# Helix Against Helix: A Minibinder on a tRNA Methyltransferase

## The site and the starting binder

The most distinctive residue of this site is a tryptophan: a broad, flat aromatic surface with a single polar N–H, lying on a helix of the target. The target is a tRNA (pseudouridine(54)-N(1))-methyltransferase from the DPANN group, an enzyme that methylates a modified base in tRNA. The binder is a small three-helix protein. Every structure and outcome below was computed, not measured, so whether any of these designs really binds is unknown.

Target sequence: MRTFILFSRATTDANFDIDNLYETGRLDLVARCCLNVLWISEHIRDNTQFIVSLNGGPKPPVAIRFDGSKLGDIFPSEKGIAFVIKKALKAVRDESWISCHQGVSVSRKSFQELIKEASNIYVLDSKGENISKLNIKDGTFVLGDQVGINAKELAFALRKGKKLSLGPKNYLASFAVAVVNWVLDQK

Starting design: GLSDEALERYREILERLPEGEGAEEVLEQFDELVEDMSEEDEEEIMLIFEEALRLHSYLRRLQRRAQQ

Here is the predicted structure of the unmutated complex.
């Protein structure tokens, strides 16, 4: 079971402009992460899930969970995924998980609540132990958006997990998840 | 656009993807490749590389199934 948790500063406003995802606090990046986590060519990874923690205004937090074992009826593109995100933001109510699309659920759970519920946590950071030197087969891979995870949330995640490096620098999240999947698929 | 020299170096990086060794070395070579690129060219080749990684994973999955 592979779980990817992305900390994002993207909007929680359901009325974002689907034709301008860059200006939403980077829902384009969120959508690309979702693609790179869950799609392997035209197939969906059935033992993988992607969770984004949205922390932008007006009503943060919102968590959206895409379950690869149940996922369907999504066109695999940035706009196709963004459309489902819009549905999730319209459906969210409280901290319980609510189904909003086939294989997609939404909640007001915070990033820290997501971390508390996760196990086998690796926080991607260039100062961690390199993934090539570890025998990792599964786990929860935690990463930040274009700005990174803020200090408070990062400290909380590191109390529950450890740093994992992909190389000498920190990479943009969409690239990082593709690398993690690639390395793990070699084992 | 990407130059022929950049594409050839990129192709050499792709040849190291098989067999799962040298992930750190592959990423170091990718970092060197993009170091002198414009932001637009770097984004373009990064998106292509993301796709190549997904394709390589898929081909490995098919290969393993064929060995059953």
């Amino acid at each position: 079971m592979r779980t990817f948790i992305l900390f994002s500063r993207a909007t929680t406003d359901a009325n974002f402009d689907i034709d301008n995802l860059y200006e939403t606090g980077r829902l384009d990046l969120v959508a690309r992460c979702c693609l790179n986590v869950l799609w392997i060519s035209e197939h969906i990874r059935d033992n993988t899930q992607f969770i984004v923690s949205l922390n932008g205004g007006p009503k943060p937090p919102v968590a959206i969970r895409f379950d690869g074992s149940k996922l369907g009826d999504i066109f695999p593109s940035e706009k196709g995924i963004a459309f489902v995100i819009k549905k999730a933001l319209k459906a969210v109510r409280d901290e319980s998980w609510i189904s909003c699309h086939q294989g997609v659920s939404v909640s007001r759970k915070s990033f820290q609540e997501l971390i508390k519920e996760a196990s086998n946590i690796y926080v991607l950071d260039s100062k961690g132990e390199n993934i090539s030197k570890l025998n990792i087969k599964d786990g929860t891979f935690v990463l930040g958006d274009q700005v990174g995870i803020n200090a408070k949330e990062l400290a909380f995640a590191l109390r529950k997990g450890k740093k994992l490096s992909l190389g000498p620098k920190n990479y943009l999240a969409s690239f990082a998840v593709a690398v993690v999947n690639w390395v793990l698929d070699q084992k | 656009g990407l130059s022929d020299e950049a594409l050839e170096r990129y192709r050499e990086i792709l040849e190291r993807l098989p067999e799962g060794e040298g992930a750190e070395e592959v990423l170091e070579q990718f970092d060197e490749l993009v170091e002198d690129m414009s932001e637009e060219d770097e984004e373009e080749i990064m998106l292509i590389f993301e796709e190549a990684l997904r394709l390589h994973s898929y081909l490995r999955r098919l290969q393993r199934r064929a060995q059953q």

The tryptophan is the target's W182. In the starting model, L17, A23, L53 and H56 of the binder lay against it. Nearby, the target's F175 met L27, F30, M46, F49 and E50, while the target's R32, K169 and Y171 added charge and polarity around the edge. Each mutant below was compared with the best design so far, and its substitutions were carried forward only if it scored above that design.

## Around F175 and Y171

The first mutant carried F49D. F49, on helix 3, rested its ring against the target's F175. The calculation strongly disfavored the change, and the model settled on no reliable placement for the binder, so there were no new contacts to read. A likely reason is that a negative charge is poorly suited to a spot facing an aromatic ring.

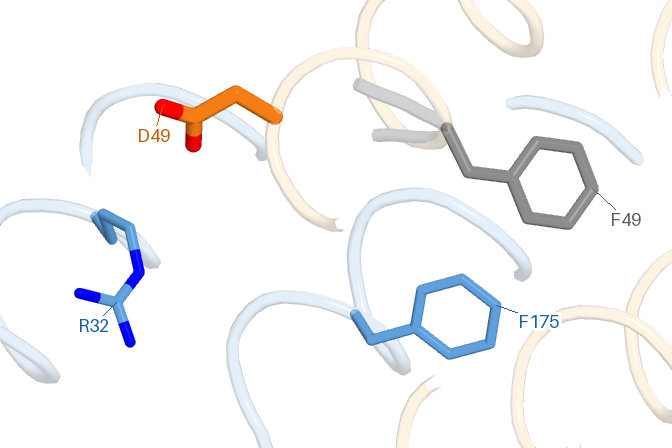
F49D modelled on the earlier pose, with the old side chain gray, the new one orange and the target's R32 and F175 blue. The close-ups each come from a single predicted structure, whose polar contacts are dashed; the text counts only contacts that most of the models share.

F49Y kept the aromatic ring at the same position and added a hydroxyl. This was again a large predicted loss, with no dependable pose. The ring alone was evidently not enough; the added polar group, or the room it needs, may be what this spot did not accept.

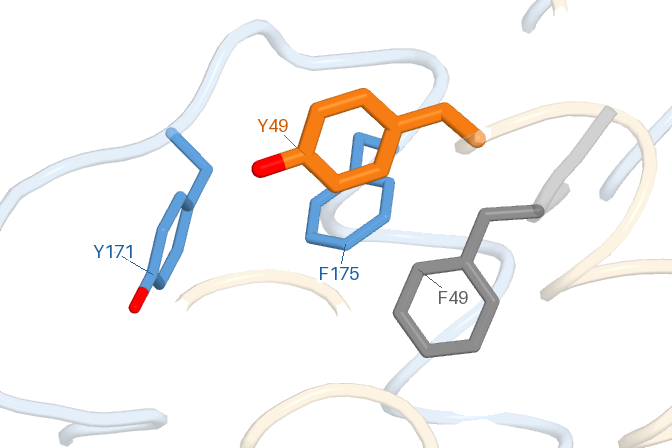
F49Y modelled on the earlier pose, with the target's Y171 and F175.

The next mutant, D31N, changed helix 2. D31 touched the target's K169 and Y171 and hydrogen-bonded to Y171. The score was about level, so D31 stayed. N31 kept the hydrogen bond to Y171 but lost its contact with K169, while the binder's E43 formed a salt bridge with the target's R32. Losing a negative charge near a lysine might have been expected to cost something; perhaps the changes offset each other.

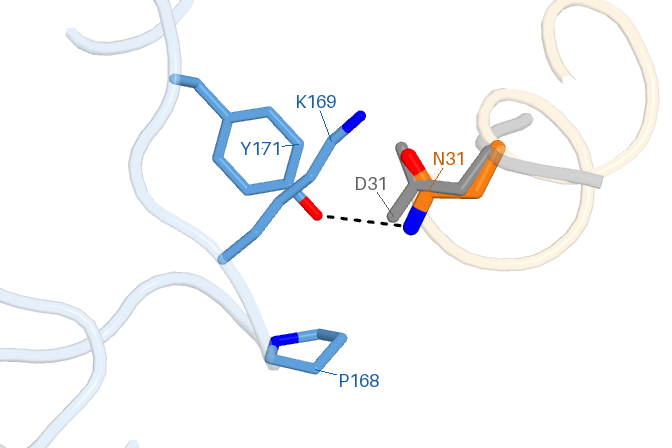
D31N beside the target's P168, K169 and Y171.

M46Q exchanged a flexible nonpolar side chain on helix 3 for a polar one of similar length. M46 lay against the target's F175. The mutant was a predicted gain and became the best design so far. Q46 still touched F175, and E43 now paired with the target's R32, though it also sat near the like charge of the target's D28. The contacts of Q46 itself do not explain the gain; the new salt bridge may have contributed.

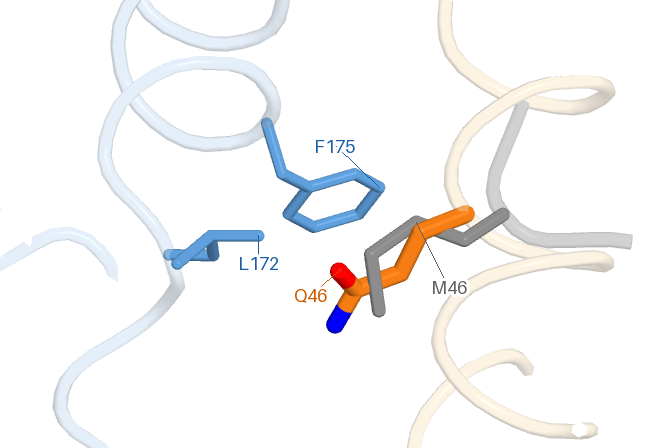
M46Q beside the target's L172 and F175.

## From the R32 edge to W182

E43D shortened that side chain while keeping its charge. E43 formed salt bridges with the target's R26 and R32 and touched L172. The mutant scored below the best design so far. D43 held no steady contact with the target, although the binder's R60 gained a hydrogen bond to Q186. The shorter acid probably could not reach the arginines.

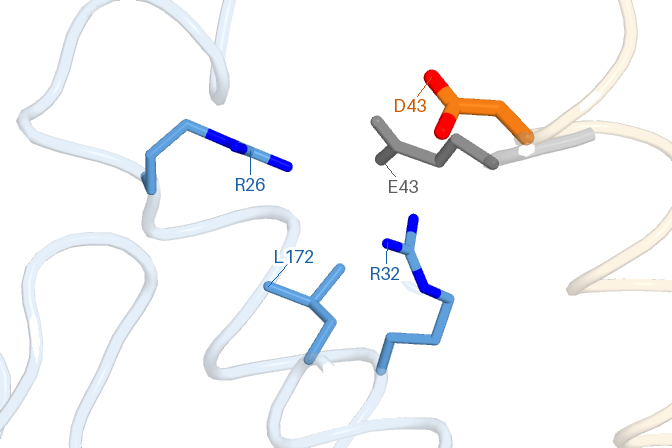
E43D beside the target's R26, R32 and L172.

E24Y + L27A + E50Q came next. E24 hydrogen-bonded to the target's S132; L27 filled space against L166, F175 and V179; E50 hydrogen-bonded to N36, S174 and the backbone of F175. The combination was disfavored by the calculation. Y24 found new neighbors in N130, L166 and G167 and a hydrogen bond to S165, A27 touched only Y171, and Q50 lost its bond to N36. Less nonpolar surface at position 27 is a plausible cost, but the three effects cannot be separated.

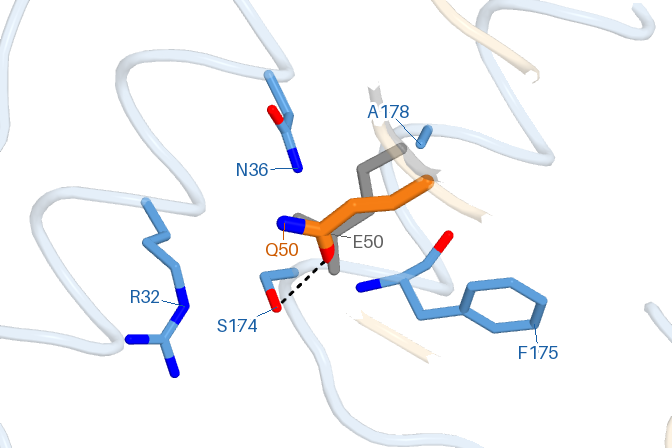
E50Q beside the target's R32, N36, S174, F175 and A178.

E24Q + V34T + L53A again spread across helices 2 and 3. E24 hydrogen-bonded to the target's S132, V34 made only slight contact with K169, and L53 lay against A178, V179 and W182. Here too there was a predicted loss. T34 gained hydrogen bonds to K169 through both its side chain and its backbone, and Q24 still touched S132, but A53 was left with a faint contact to A178. The smaller side chain at 53 may have left space beside W182, though this mutant does not isolate it.

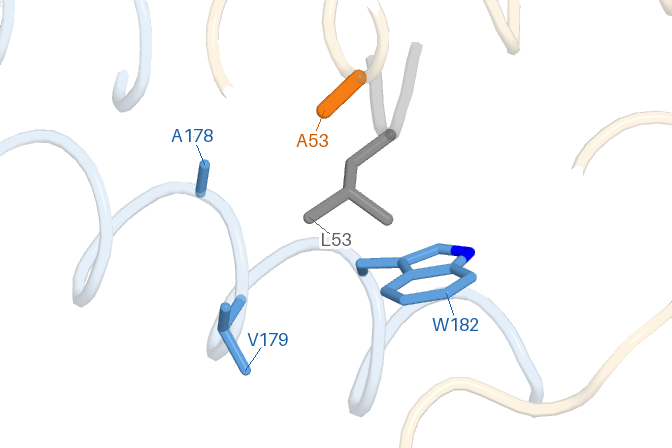
L53A beside the target's A178, V179 and W182.

P18A + D31N + H56D combined a residue without steady target contact, P18, with two that had them: D31 at K169 and Y171, and H56, which touched and hydrogen-bonded to W182. The calculation favored the set, and all three substitutions were carried forward. D56 kept both the contact and the hydrogen bond to W182, N31 kept its bond to Y171, and Q46 now reached Y171 and hydrogen-bonded to the backbone of L172. Against that, L27 lost L166 and F175, and E24 lost S132. The gain belongs to the set, since no single substitution was shown to cause it.

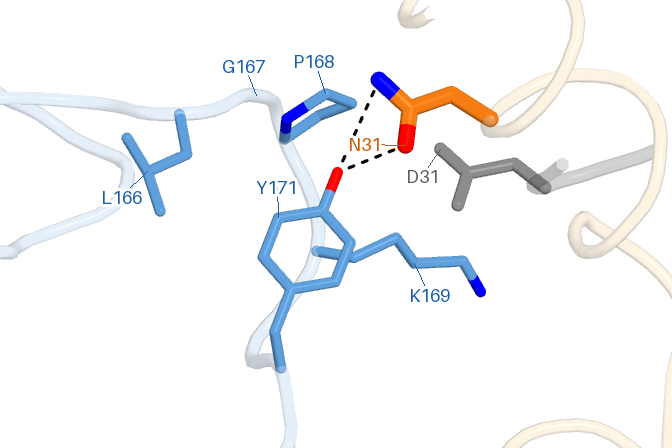
D31N beside the target's L166, G167, P168, K169 and Y171.

## The I40 loop and K169

Y58F removed one hydroxyl from helix 3. Y58 lay against the target's I40 and S41. The result was essentially unchanged, and Y58 was kept. F58 touched the same residues, which suggests that the ring does the work here and the hydroxyl adds little.

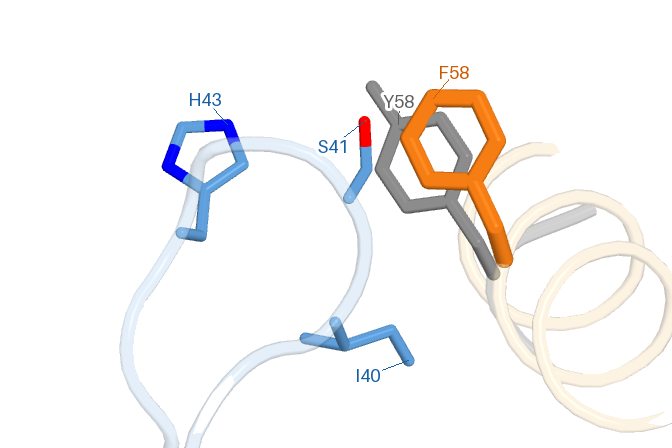
Y58F beside the target's I40, S41 and H43.

V34I added one carbon to a nonpolar side chain on helix 2, where V34 only grazed the target's K169. This was a predicted gain, and I34 entered the best design so far. The isoleucine made a fuller contact with K169, probably by covering the nonpolar part of the lysine's long side chain.

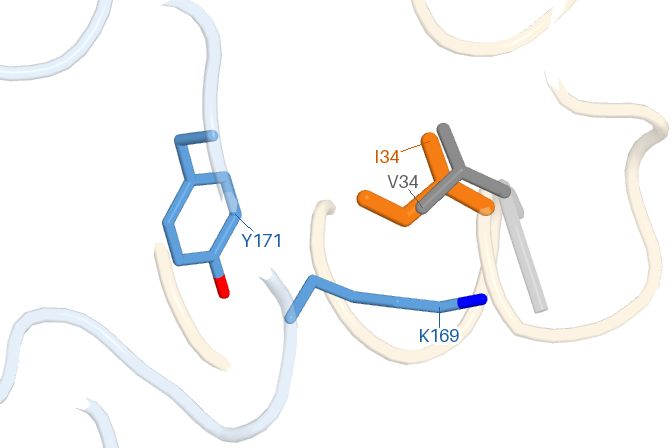
V34I beside the target's K169 and Y171.

## From W182 across F175 to R32

L53Q put a polar amide where L53 had rested against the target's V179 and W182. The mutant scored far below the best design so far, and the model gave no trustworthy pose. A polar group among nonpolar neighbors is the likely problem.

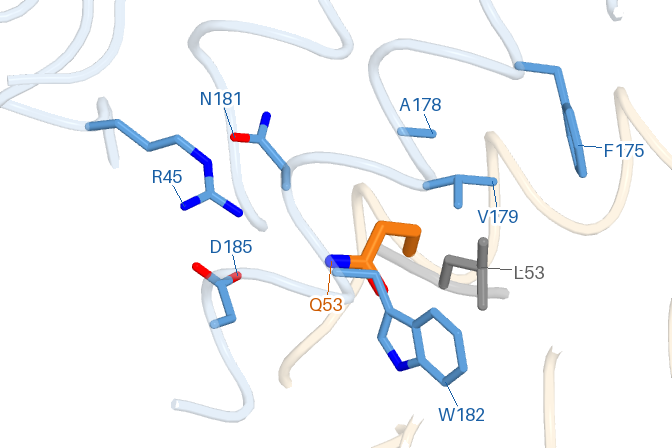
L53Q beside the target's R45, F175, A178, V179, N181, W182 and D185.

E8D + F49M + L59E paired a contact residue, F49 on the target's F175, with two positions that had no steady contact with the target. The set was a predicted loss. M49 still lay against F175, and positions 8 and 59 still touched nothing steadily, so the contacts do not explain the result.

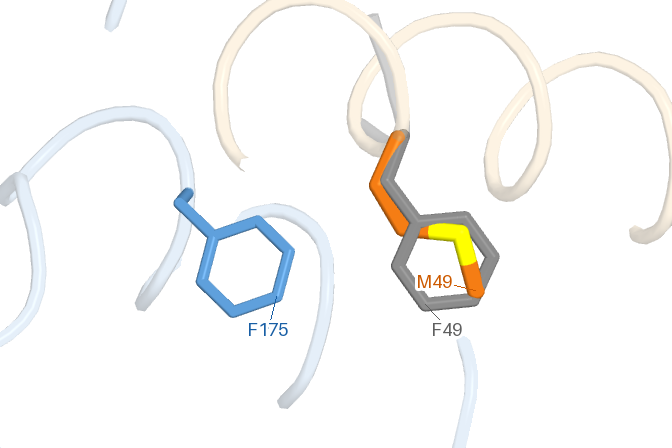
F49M beside the target's F175.

L47E placed a negative charge near the target's R32. L47 had touched R32 and L172. The calculation disfavored the exchange. E47 did form a salt bridge with R32, but it lost L172, and E42 lost its contact with K169. The new charge pair apparently did not repay the loss of a nonpolar side chain.

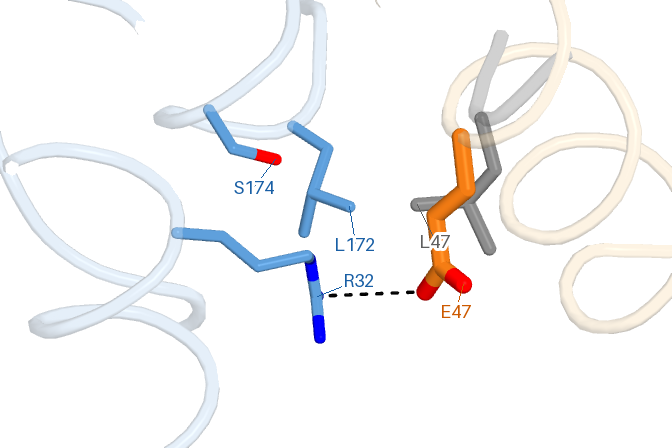
L47E beside the target's R32, L172 and S174.

F49M was then tested alone, replacing the ring on the target's F175 with a flexible nonpolar chain. It scored about the same as the best design so far, which kept F49. M49 held the F175 contact, although L27 lost its touch on W182. Nonpolar character seems to matter more here than the ring itself.

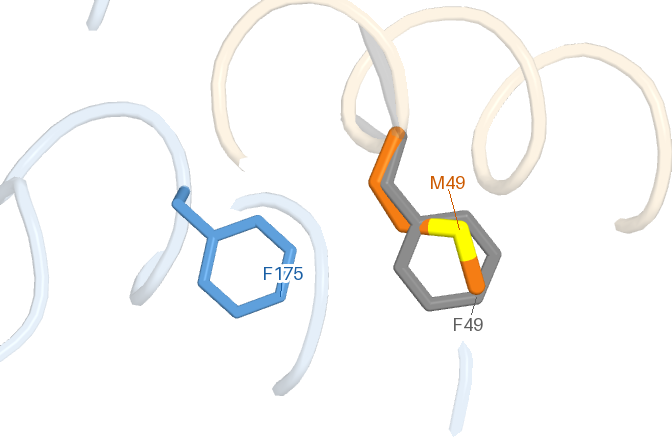
F49M beside the target's F175.

## Across the whole face

L27Y + E43L + R54W enlarged one side chain and removed two charges. L27 touched the target's V179 and W182, E43 touched L172, and R54 hydrogen-bonded to N36. The loss was predicted to be large. Y27 reached L166, F175, V179 and W182 and hydrogen-bonded to the backbone of L166, and L43 kept L172, but W54 gave up N36 for W39. Losing R54's polar partner may have hurt, though no single substitution can be blamed.

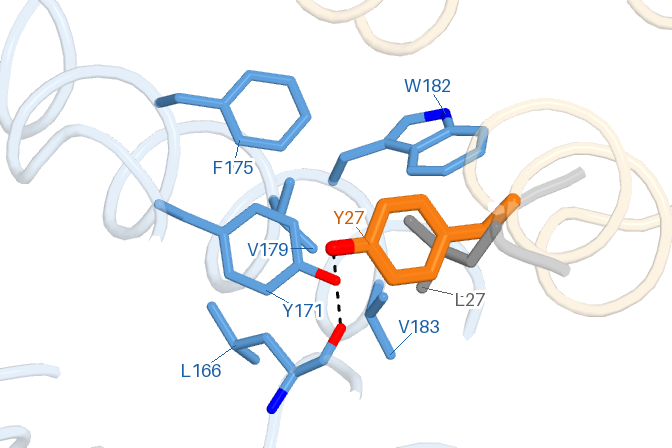
L27Y beside the target's L166, Y171, F175, V179, W182 and V183.

E43D + L47E + F49M worked along helix 3, where E43 touched the target's L172, L47 touched R32 and L172, and F49 touched F175. The mutant scored below the best design so far. All of those contacts survived, and E47 added a salt bridge with R32. The charge at 47 is a reasonable suspect, since L47E alone was also disfavored, but the contacts do not settle it.

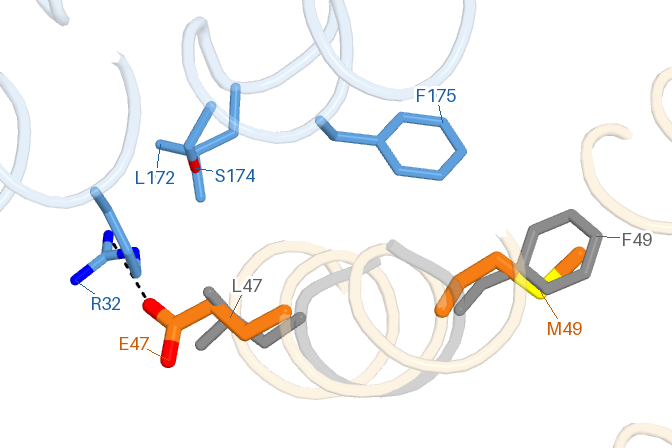
L47E and F49M beside the target's R32, L172, S174 and F175.

L53A tested the shorter side chain alone, at the leucine that lay against the target's V179 and W182. This was a large predicted loss. A53 only brushed A178, and L27 lost W182, while E35 and E42 lost K169. Alanine is nonpolar but small, so missing bulk is the likely reason.

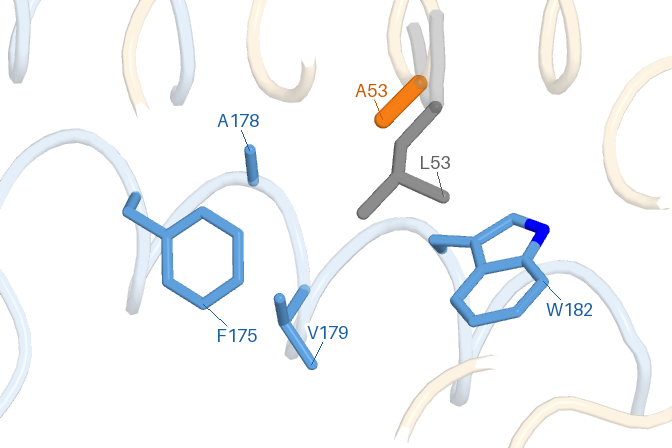
L53A beside the target's F175, A178, V179 and W182.

Q46A cut back a side chain that touched the target's Y171, L172 and F175 and hydrogen-bonded to the backbone of L172. The calculation disfavored it. A46 kept only F175, and a new salt bridge between E43 and the target's R26 did not make up the difference. The lost length and polarity probably both mattered.

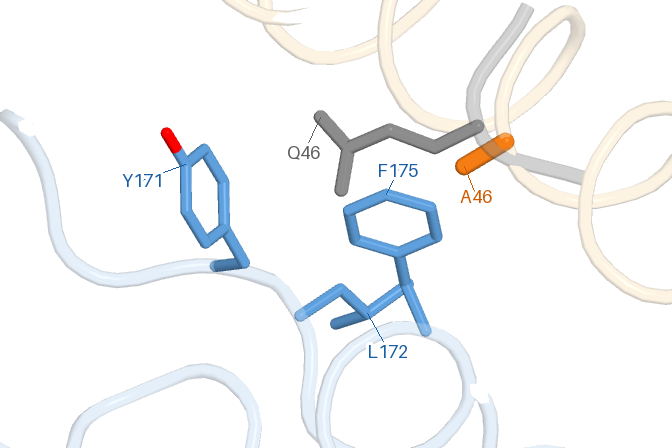
Q46A beside the target's Y171, L172 and F175.

The best design overall was therefore the one that had taken up V34I. It differs from the start by P18A, D31N, V34I, M46Q and H56D, and it scores far above it.

Best design: GLSDEALERYREILERLAEGEGAEEVLEQFNELIEDMSEEDEEEIQLIFEEALRLDSYLRRLQRRAQQ

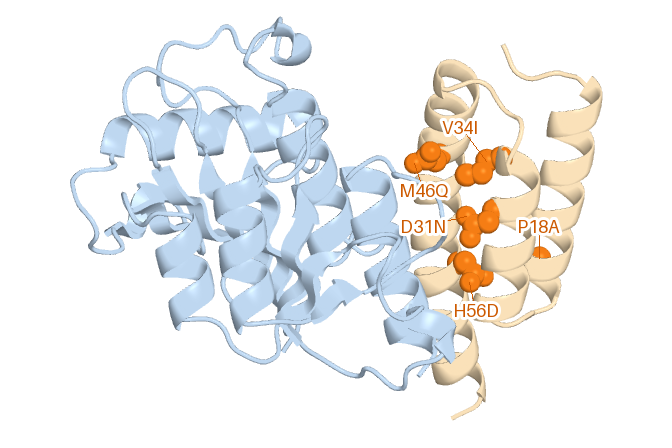
The whole complex, with the target pale blue, the binder pale orange and the side chains that differ from the start shown as orange spheres.

## What this target wants from a binder

The predictions favor a nonpolar core on helix 3. Position 53 needs a side chain with leucine's bulk against the target's V179 and W182; glutamine and alanine each brought large losses. Position 49 needs a nonpolar side chain against F175: phenylalanine and methionine scored alike, while aspartate and tyrosine did badly. Position 47 favors leucine over glutamate, even with R32 close enough for a salt bridge.

Around that core, chemistry should change with the neighbor. Position 46 favors glutamine, long enough to touch F175 and polar enough to bond to the backbone of L172. Position 34 favors isoleucine over valine beside K169. Position 43 favors glutamate over the shorter aspartate, although its partners shifted between designs. At position 58, an aromatic ring against I40 and S41 appears to suffice.

Some lessons remain open. D31N alone changed little, and P18A and H56D were tested only alongside it, so their shared gain cannot be divided. Positions 24, 27, 50 and 54 were changed only in combinations, all of them disfavored, which is a reason for caution rather than a verdict. What the predictions most clearly advise against is placing charge or polarity in the nonpolar core, trimming the side chains that fill it, and trusting a new salt bridge to pay for either.